Client: The target is an archaeal SWIM-type domain-containing protein.

Target sequence: MTTEEFKRNKRKVFKRIKSEEELDESLEKSIIEAYGSRGKRAIEVVKSGRVRRDKKRWFVQGREKEYEIVESHCSCYDYVLNIATGKADVDMCYHALAKNIQELLDMQ

Starting nanobody sequence: QLQLVESGGGLVQAGGSLRLSCTASGSADAWGWFRQGPGKEREFVAVIFWDSGDTYYVDSVKGRFTISRDNAKNTLYLQMNSLKSEDTAVYYCAAIVMSRVAKLYWGKGTRVTVSS

Folding the sequences together gives this model.
Amino acid sequence: MTTEEFKRNKRKVFKRIKSEEELDESLEKSIIEAYGSRGKRAIEVVKSGRVRRDKKRWFVQGREKEYEIVESHCSCYDYVLNIATGKADVDMCYHALAKNIQELLDMQ
Amino acid sequence: QLQLVESGGGLVQAGGSLRLSCTASGSADAWGWFRQGPGKEREFVAVIFWDSGDTYYVDSVKGRFTISRDNAKNTLYLQMNSLKSEDTAVYYCAAIVMSRVAKLYWGKGTRVTVSS
């Protein structure tokens, strides 16, 4: 997926999340189309209630550790090695993606 | 609670060099620099891992920027050479403390302006 294709798909996905109160099947498919397996894993995290907020701070429960998310930044190895360096075609690891989805849903 | 304080920012002409410093109040497992340019989101610049000493850079700064640290002083450095106008940004020091809850800490930033 090209950078411009990803940016376009991301804009559509997040625009829908902002306008909807929950993740329906169509929206979930759009998230997976944009983010691939990271999208699928992020949806699972949201649905299983593994995103939590403590005042202004956000945390996502991974398999063995909990990760703090600041904006789109995470401390996990996927973020540091693949996302931040630009090796991946997407702009977030699944922890950061889950937090950003949950944050928008909570604004409803 | 880890505190990070950046310094060394300033105004520099294109082609010039600048060295940023970040003093930490304690230890971390990985240390890095991020930057936020005018009207842009904060982006990764460089990281160094404590144990391995491995370094990673965003492609746009490879060969021009060098991340390093002085363990005795708990200080992180970013040597920036061959500066370009697109390097203009607020530069943030960041640190990762890996415990049961992996935490990401940020400094307040230091401004770098590269003039043509």

Consultant: Every structure and every change in binding discussed here is a computed estimate, not a measurement.

Client: Would V101K with A102N in the binder be considered an affinity-maturing change?

Consultant: No, it is predicted to erode affinity. In the starting design, V101 rests against the target's F59 and E66, while A102 pairs backbone to backbone with target E66 and E68 and touches Y67. The variant cannot be placed reliably on the target. Larger, polar side chains may disturb this close pairing, but neither mutation can be singled out.

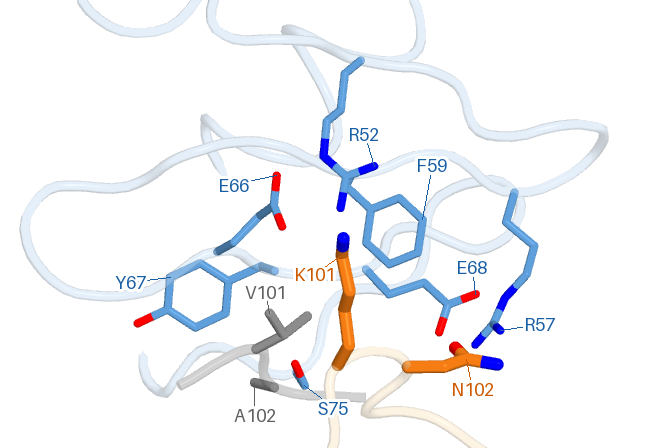
V101K and A102N laid onto the earlier design's pose, with old side chains gray, new ones orange, and target residues, including F59, E66, Y67 and E68, blue. These views use one predicted model apiece and draw its polar contacts as dashes; the discussion ignores those that don't recur across predictions.

Client: Does the K103E variant still hold onto the target as well as before?

Consultant: Yes, and it is predicted to hold even better. K103 puts a positive charge beside the target's R57, whereas glutamate forms a salt bridge with it. The backbone of binder L104 also gains a hydrogen bond to target E68. Turning repulsion into attraction seems to outweigh bringing a negative charge near E68. K103E is carried forward.

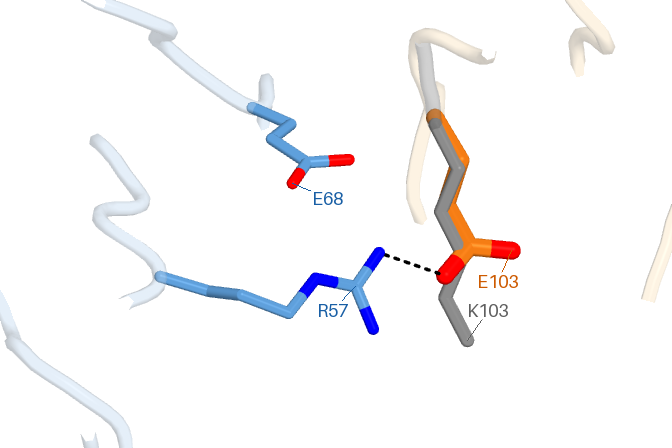
K103E with target residues R57 and E68.

Client: Quick sanity check on V101R with L104K: gain, loss, or wash?

Consultant: A large predicted loss against the best design so far. V101 lies against target F59 and E66, and L104 against target V70 and H73. With both mutated, no dependable binding arrangement emerges. Long, charged side chains probably suit these surfaces poorly, though their separate effects are unknown.

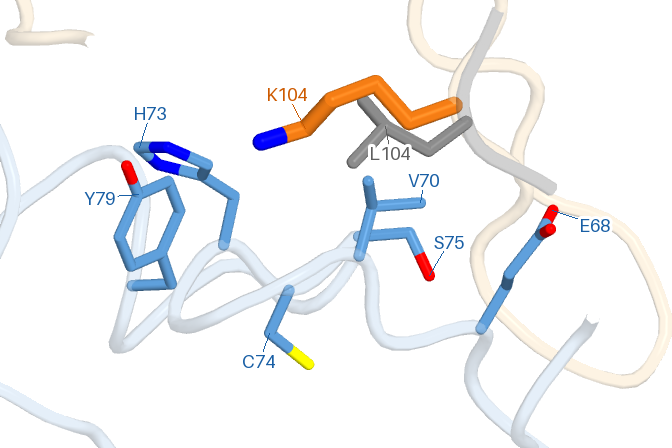
L104K laid onto the earlier design's pose, near target E68, V70 and H73.

Client: Suppose S99N and A102L were present. Would this nanobody become a poorer binder?

Consultant: Yes, a far poorer one by prediction. The backbone of S99 hydrogen-bonds to target K65, and A102 sits tight against the target strand from E66 to E68. The variant's placement is too uncertain to describe new contacts. Paired backbones leave limited room, so leucine may be too bulky, but S99N could also contribute.

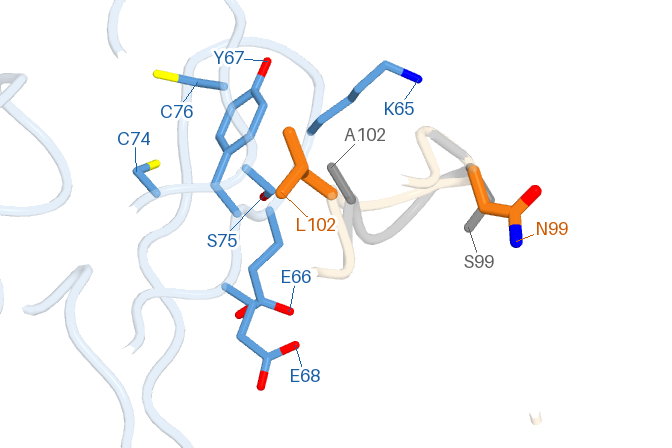
S99N and A102L laid onto the earlier design's pose, near target K65, E66, Y67 and E68.

Client: Would V101K with L104Y count as affinity maturation?

Consultant: No, modelled affinity erodes sharply. The pair replaces the valine against target F59 and the leucine against target V70 and H73, and no trustworthy complex results. Both side chains become larger and more polar, so this says little about an aromatic ring at binder position 104 by itself.

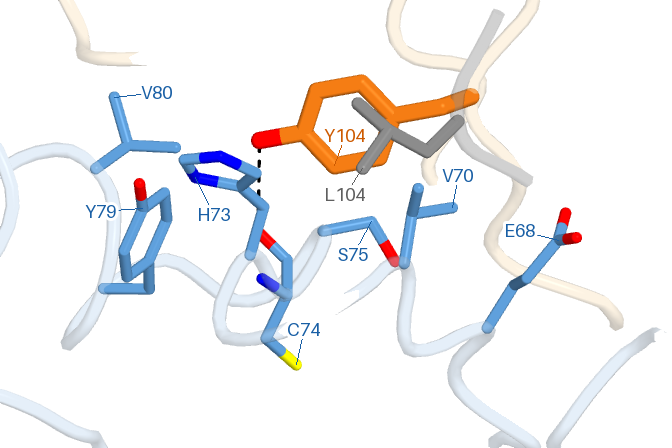
L104Y with target residues including V70, H73, C74 and S75.

Client: Does the S99V variant keep its hold on the target?

Consultant: No, it is expected to hold on far less well, and its position on the target is unresolved. S99 bonds to target K65 through its backbone, which valine could also do, so the contacts don't explain the drop. Perhaps the branched side chain changes the shape of the binder's loop.

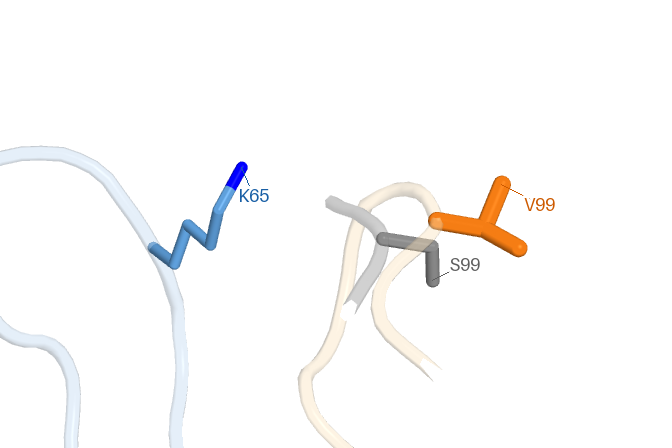
S99V with target residue K65.

Client: Quick check on L104N: gain, loss, or wash?

Consultant: A predicted loss. Asparagine keeps the backbone hydrogen bond to target E68 and adds a bond to that residue's backbone, but gives up leucine's packing against target V70 and H73. Binder F44, V47 and M98 also lose touch with target T85, V80 and Y77, respectively. Nonpolar packing appears to be worth more here than the added hydrogen bond.

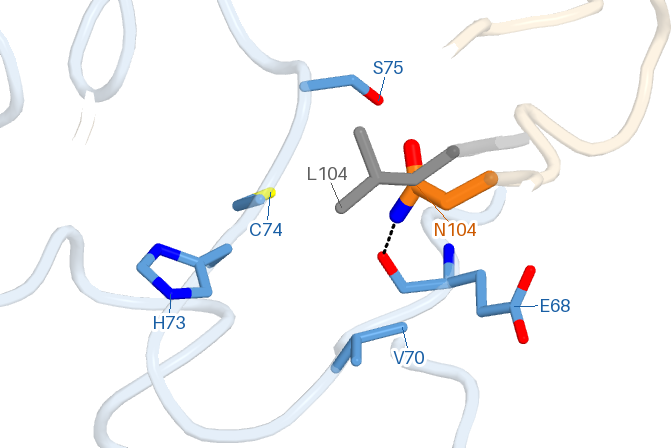
L104N with target residues including E68, V70 and H73.

Client: Suppose V101Y accompanied L104N. Would that make a poorer binder?

Consultant: Yes, it is predicted to be much poorer than the best design so far. V101 and L104 normally cover target F59, V70 and H73, and this variant finds no convincing fit. L104N is unfavorable alone, and the steeper drop suggests that tyrosine adds a cost, possibly through its bulk.

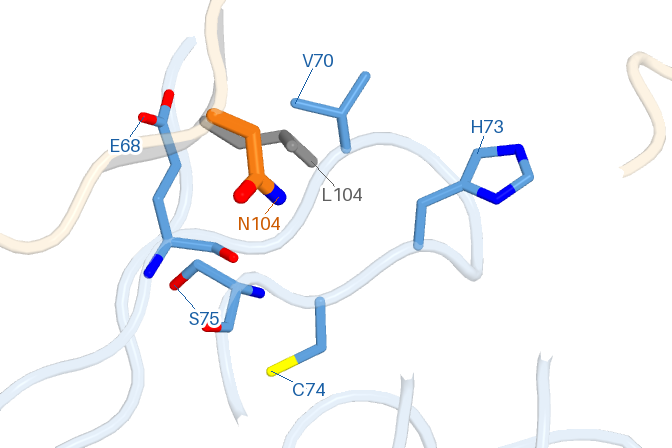
L104N laid onto the earlier design's pose, near target E68, V70 and H73.

Client: Would S99D with V101L be an affinity-maturing change?

Consultant: No, computed affinity falls steeply. The original residues meet target K65, F59 and E66, but where their replacements sit is uncertain. Aspartate near a lysine sounds attractive, and leucine for valine sounds mild, yet the loop apparently cannot accommodate the combination.

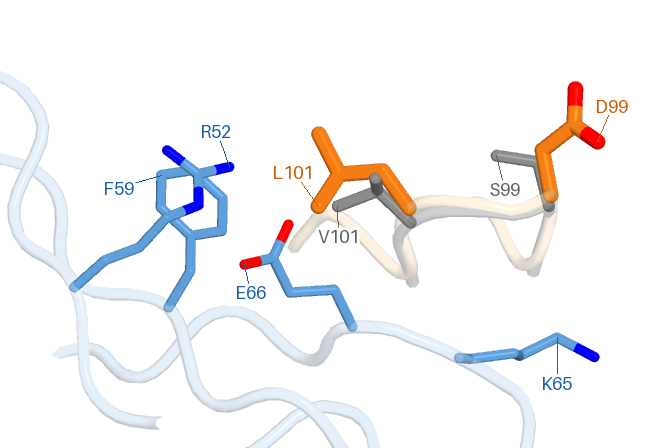
S99D and V101L with target residues R52, F59, K65 and E66.

Client: Does the variant with F49W and L104F hold onto the target as well as before?

Consultant: Yes, and far better in the predictions. F104 keeps leucine's contacts with target E68, V70 and H73 and also reaches C74 and S75. W49 still meets the target's helical Y77 and V80 but loses L81. Binder F34, F44 and S99 also give up their contacts with target Y79, T85 and K65, respectively. The broader packing of F104 may outweigh those losses, though this pair alone cannot assign credit. Both mutations are carried forward.

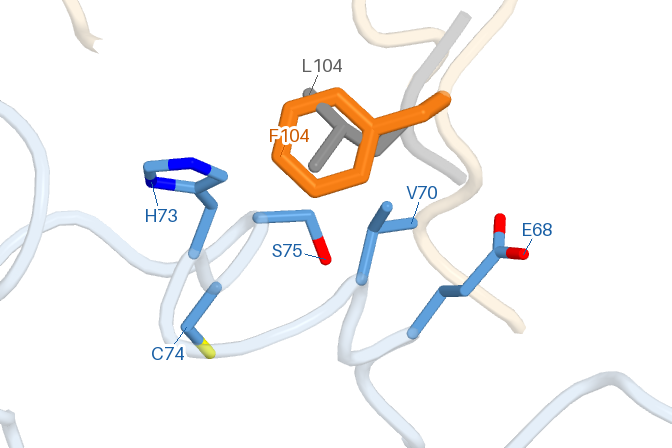
L104F with target residues E68, V70, H73, C74 and S75.

Client: Sanity check on V101K with E103R: gain, loss, or wash?

Consultant: A large predicted loss. K101 leaves target F59 and only grazes E66. R103 lies against target F59 and E68, and forms a salt bridge with E66 and a hydrogen bond to its backbone. However, it gives up the salt bridge to target R57 and brings positive charge near both R57 and R52. The new contacts, including binder W49 against target L81, apparently cannot compensate.

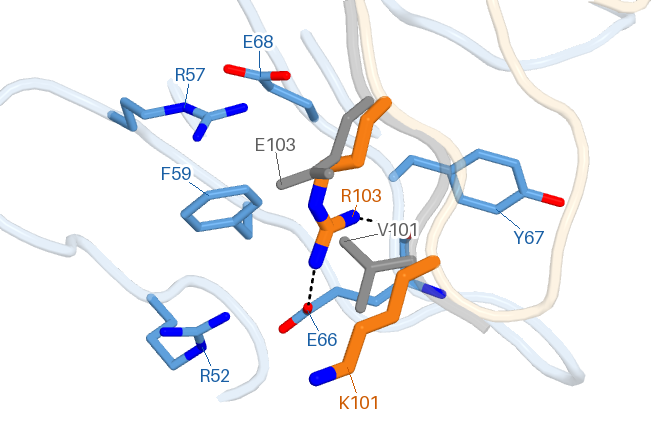
V101K and E103R with target residues including R52, R57, F59 and E66.

Client: Suppose V101H and A102N were present. Would binding be poorer?

Consultant: Yes, it is expected to be far poorer. Compact V101 and A102 fit against target F59 and the strand from E66 to E68, while the variant has no well-defined placement. Larger, polar residues may again obstruct the backbone pairing.

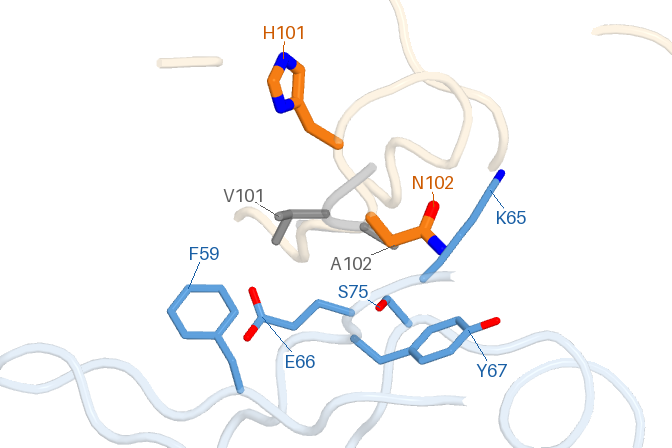
V101H and A102N with target residues including F59, E66 and Y67.

Client: Would going back with F104L mature affinity?

Consultant: No, it greatly erodes predicted affinity. Leucine retains target E68, V70 and H73 but no longer reaches C74 and S75. Binder F34, F44 and S99 recover their earlier contacts without rescuing the result. Since binder W49 stays in place, this variant isolates the value of F104, which likely comes from its ring covering more of the target loop.

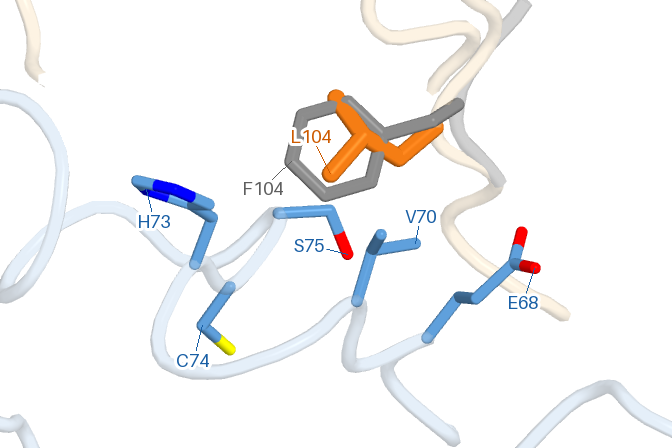
F104L with target residues E68, V70, H73, C74 and S75.

Client: With A102G and E103L, does the binder still hold on as well?

Consultant: No, it is modelled to hold on less well. Glycine preserves the backbone hydrogen bonds to target E66, E68 and S75, but lacks the methyl group that touches Y67. L103 trades the salt bridge with target R57 for packing against F59 and E68. Either loss could account for the decline.

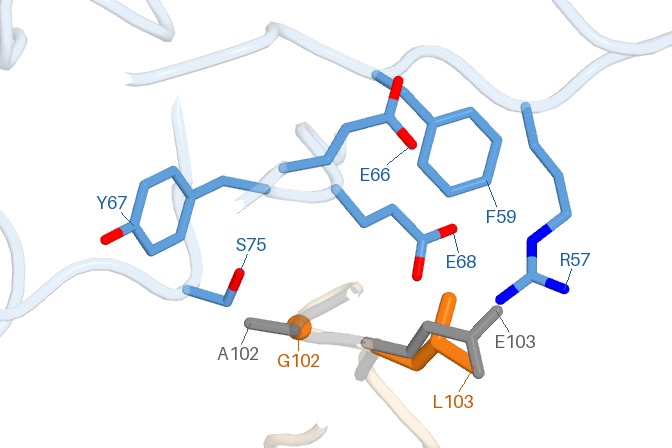
A102G and E103L with target residues including R57, F59, Y67 and E68.

Client: A30I with W49F: gain, loss, or wash?

Consultant: A predicted gain. A30 has no lasting contact with the target, whereas isoleucine reaches its Y77. Phenylalanine at binder position 49 keeps target Y77 and V80 and adds L81. Fuller hydrophobic coverage of this helix is a plausible reason, though neither mutation is isolated. Both are carried forward.

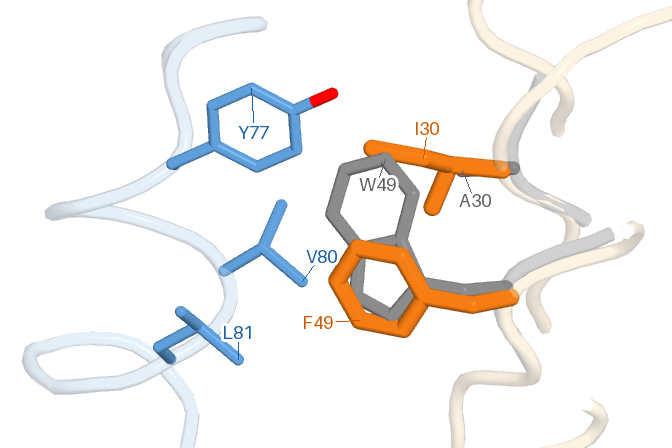
A30I and W49F with target residues Y77, V80 and L81.

Client: Suppose M98E and A102G were present. Would this become a poorer binder?

Consultant: Yes, a far poorer one by prediction. M98 leans on target K65 and Y77, and glutamate replaces that packing with a salt bridge to K65. G102 keeps its backbone bonds but loses target Y67. Binder Y56 and F104 also lose target T85 and V70, respectively, while binder W106 gains target H73. The salt bridge seems a poor exchange for so much packing, but the blame cannot be divided between the mutations.

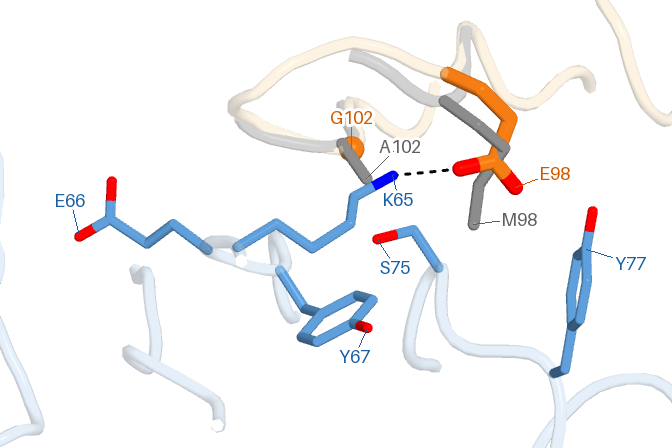
M98E and A102G with target residues including K65, Y67 and Y77.

Client: Which design is best overall?

Consultant: The one carrying A30I, K103E and L104F, with position 49 back at its original phenylalanine. It has a confidently modelled interface and is predicted to bind far better than the start.

Its sequence: QLQLVESGGGLVQAGGSLRLSCTASGSADIWGWFRQGPGKEREFVAVIFWDSGDTYYVDSVKGRFTISRDNAKNTLYLQMNSLKSEDTAVYYCAAIVMSRVAEFYWGKGTRVTVSS

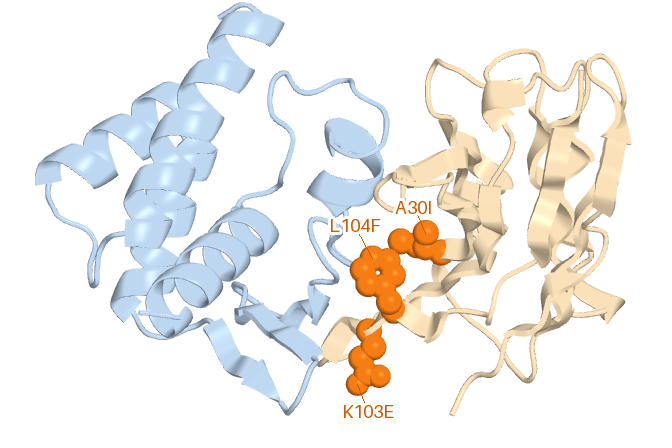
The whole final complex, with the target pale blue, the binder pale orange, and side chains that differ from the start as orange spheres.

Client: What does this target want from a binder?

Consultant: The predictions favor a binder loop that pairs with the target strand at E66 and E68 through the backbones of R100 and A102. The clearest side-chain preferences are glutamate at binder position 103, facing target R57, and phenylalanine at 104, spread across target V70, H73, C74 and S75. They also favor hydrophobic and aromatic cover for the target's helical Y77, V80 and L81, supplied by binder I30, V47, F49, Y56 and M98, though those contributions are not separated.

Within the binder loop, they favor keeping S99, V101 and A102 compact, with the caveat that positions 101 and 102 only ever change alongside another mutation. They argue against valine at 99, bulky or charged residues at 101 and 102, positive charge near target R57, and giving up nonpolar packing just to add a hydrogen bond or salt bridge.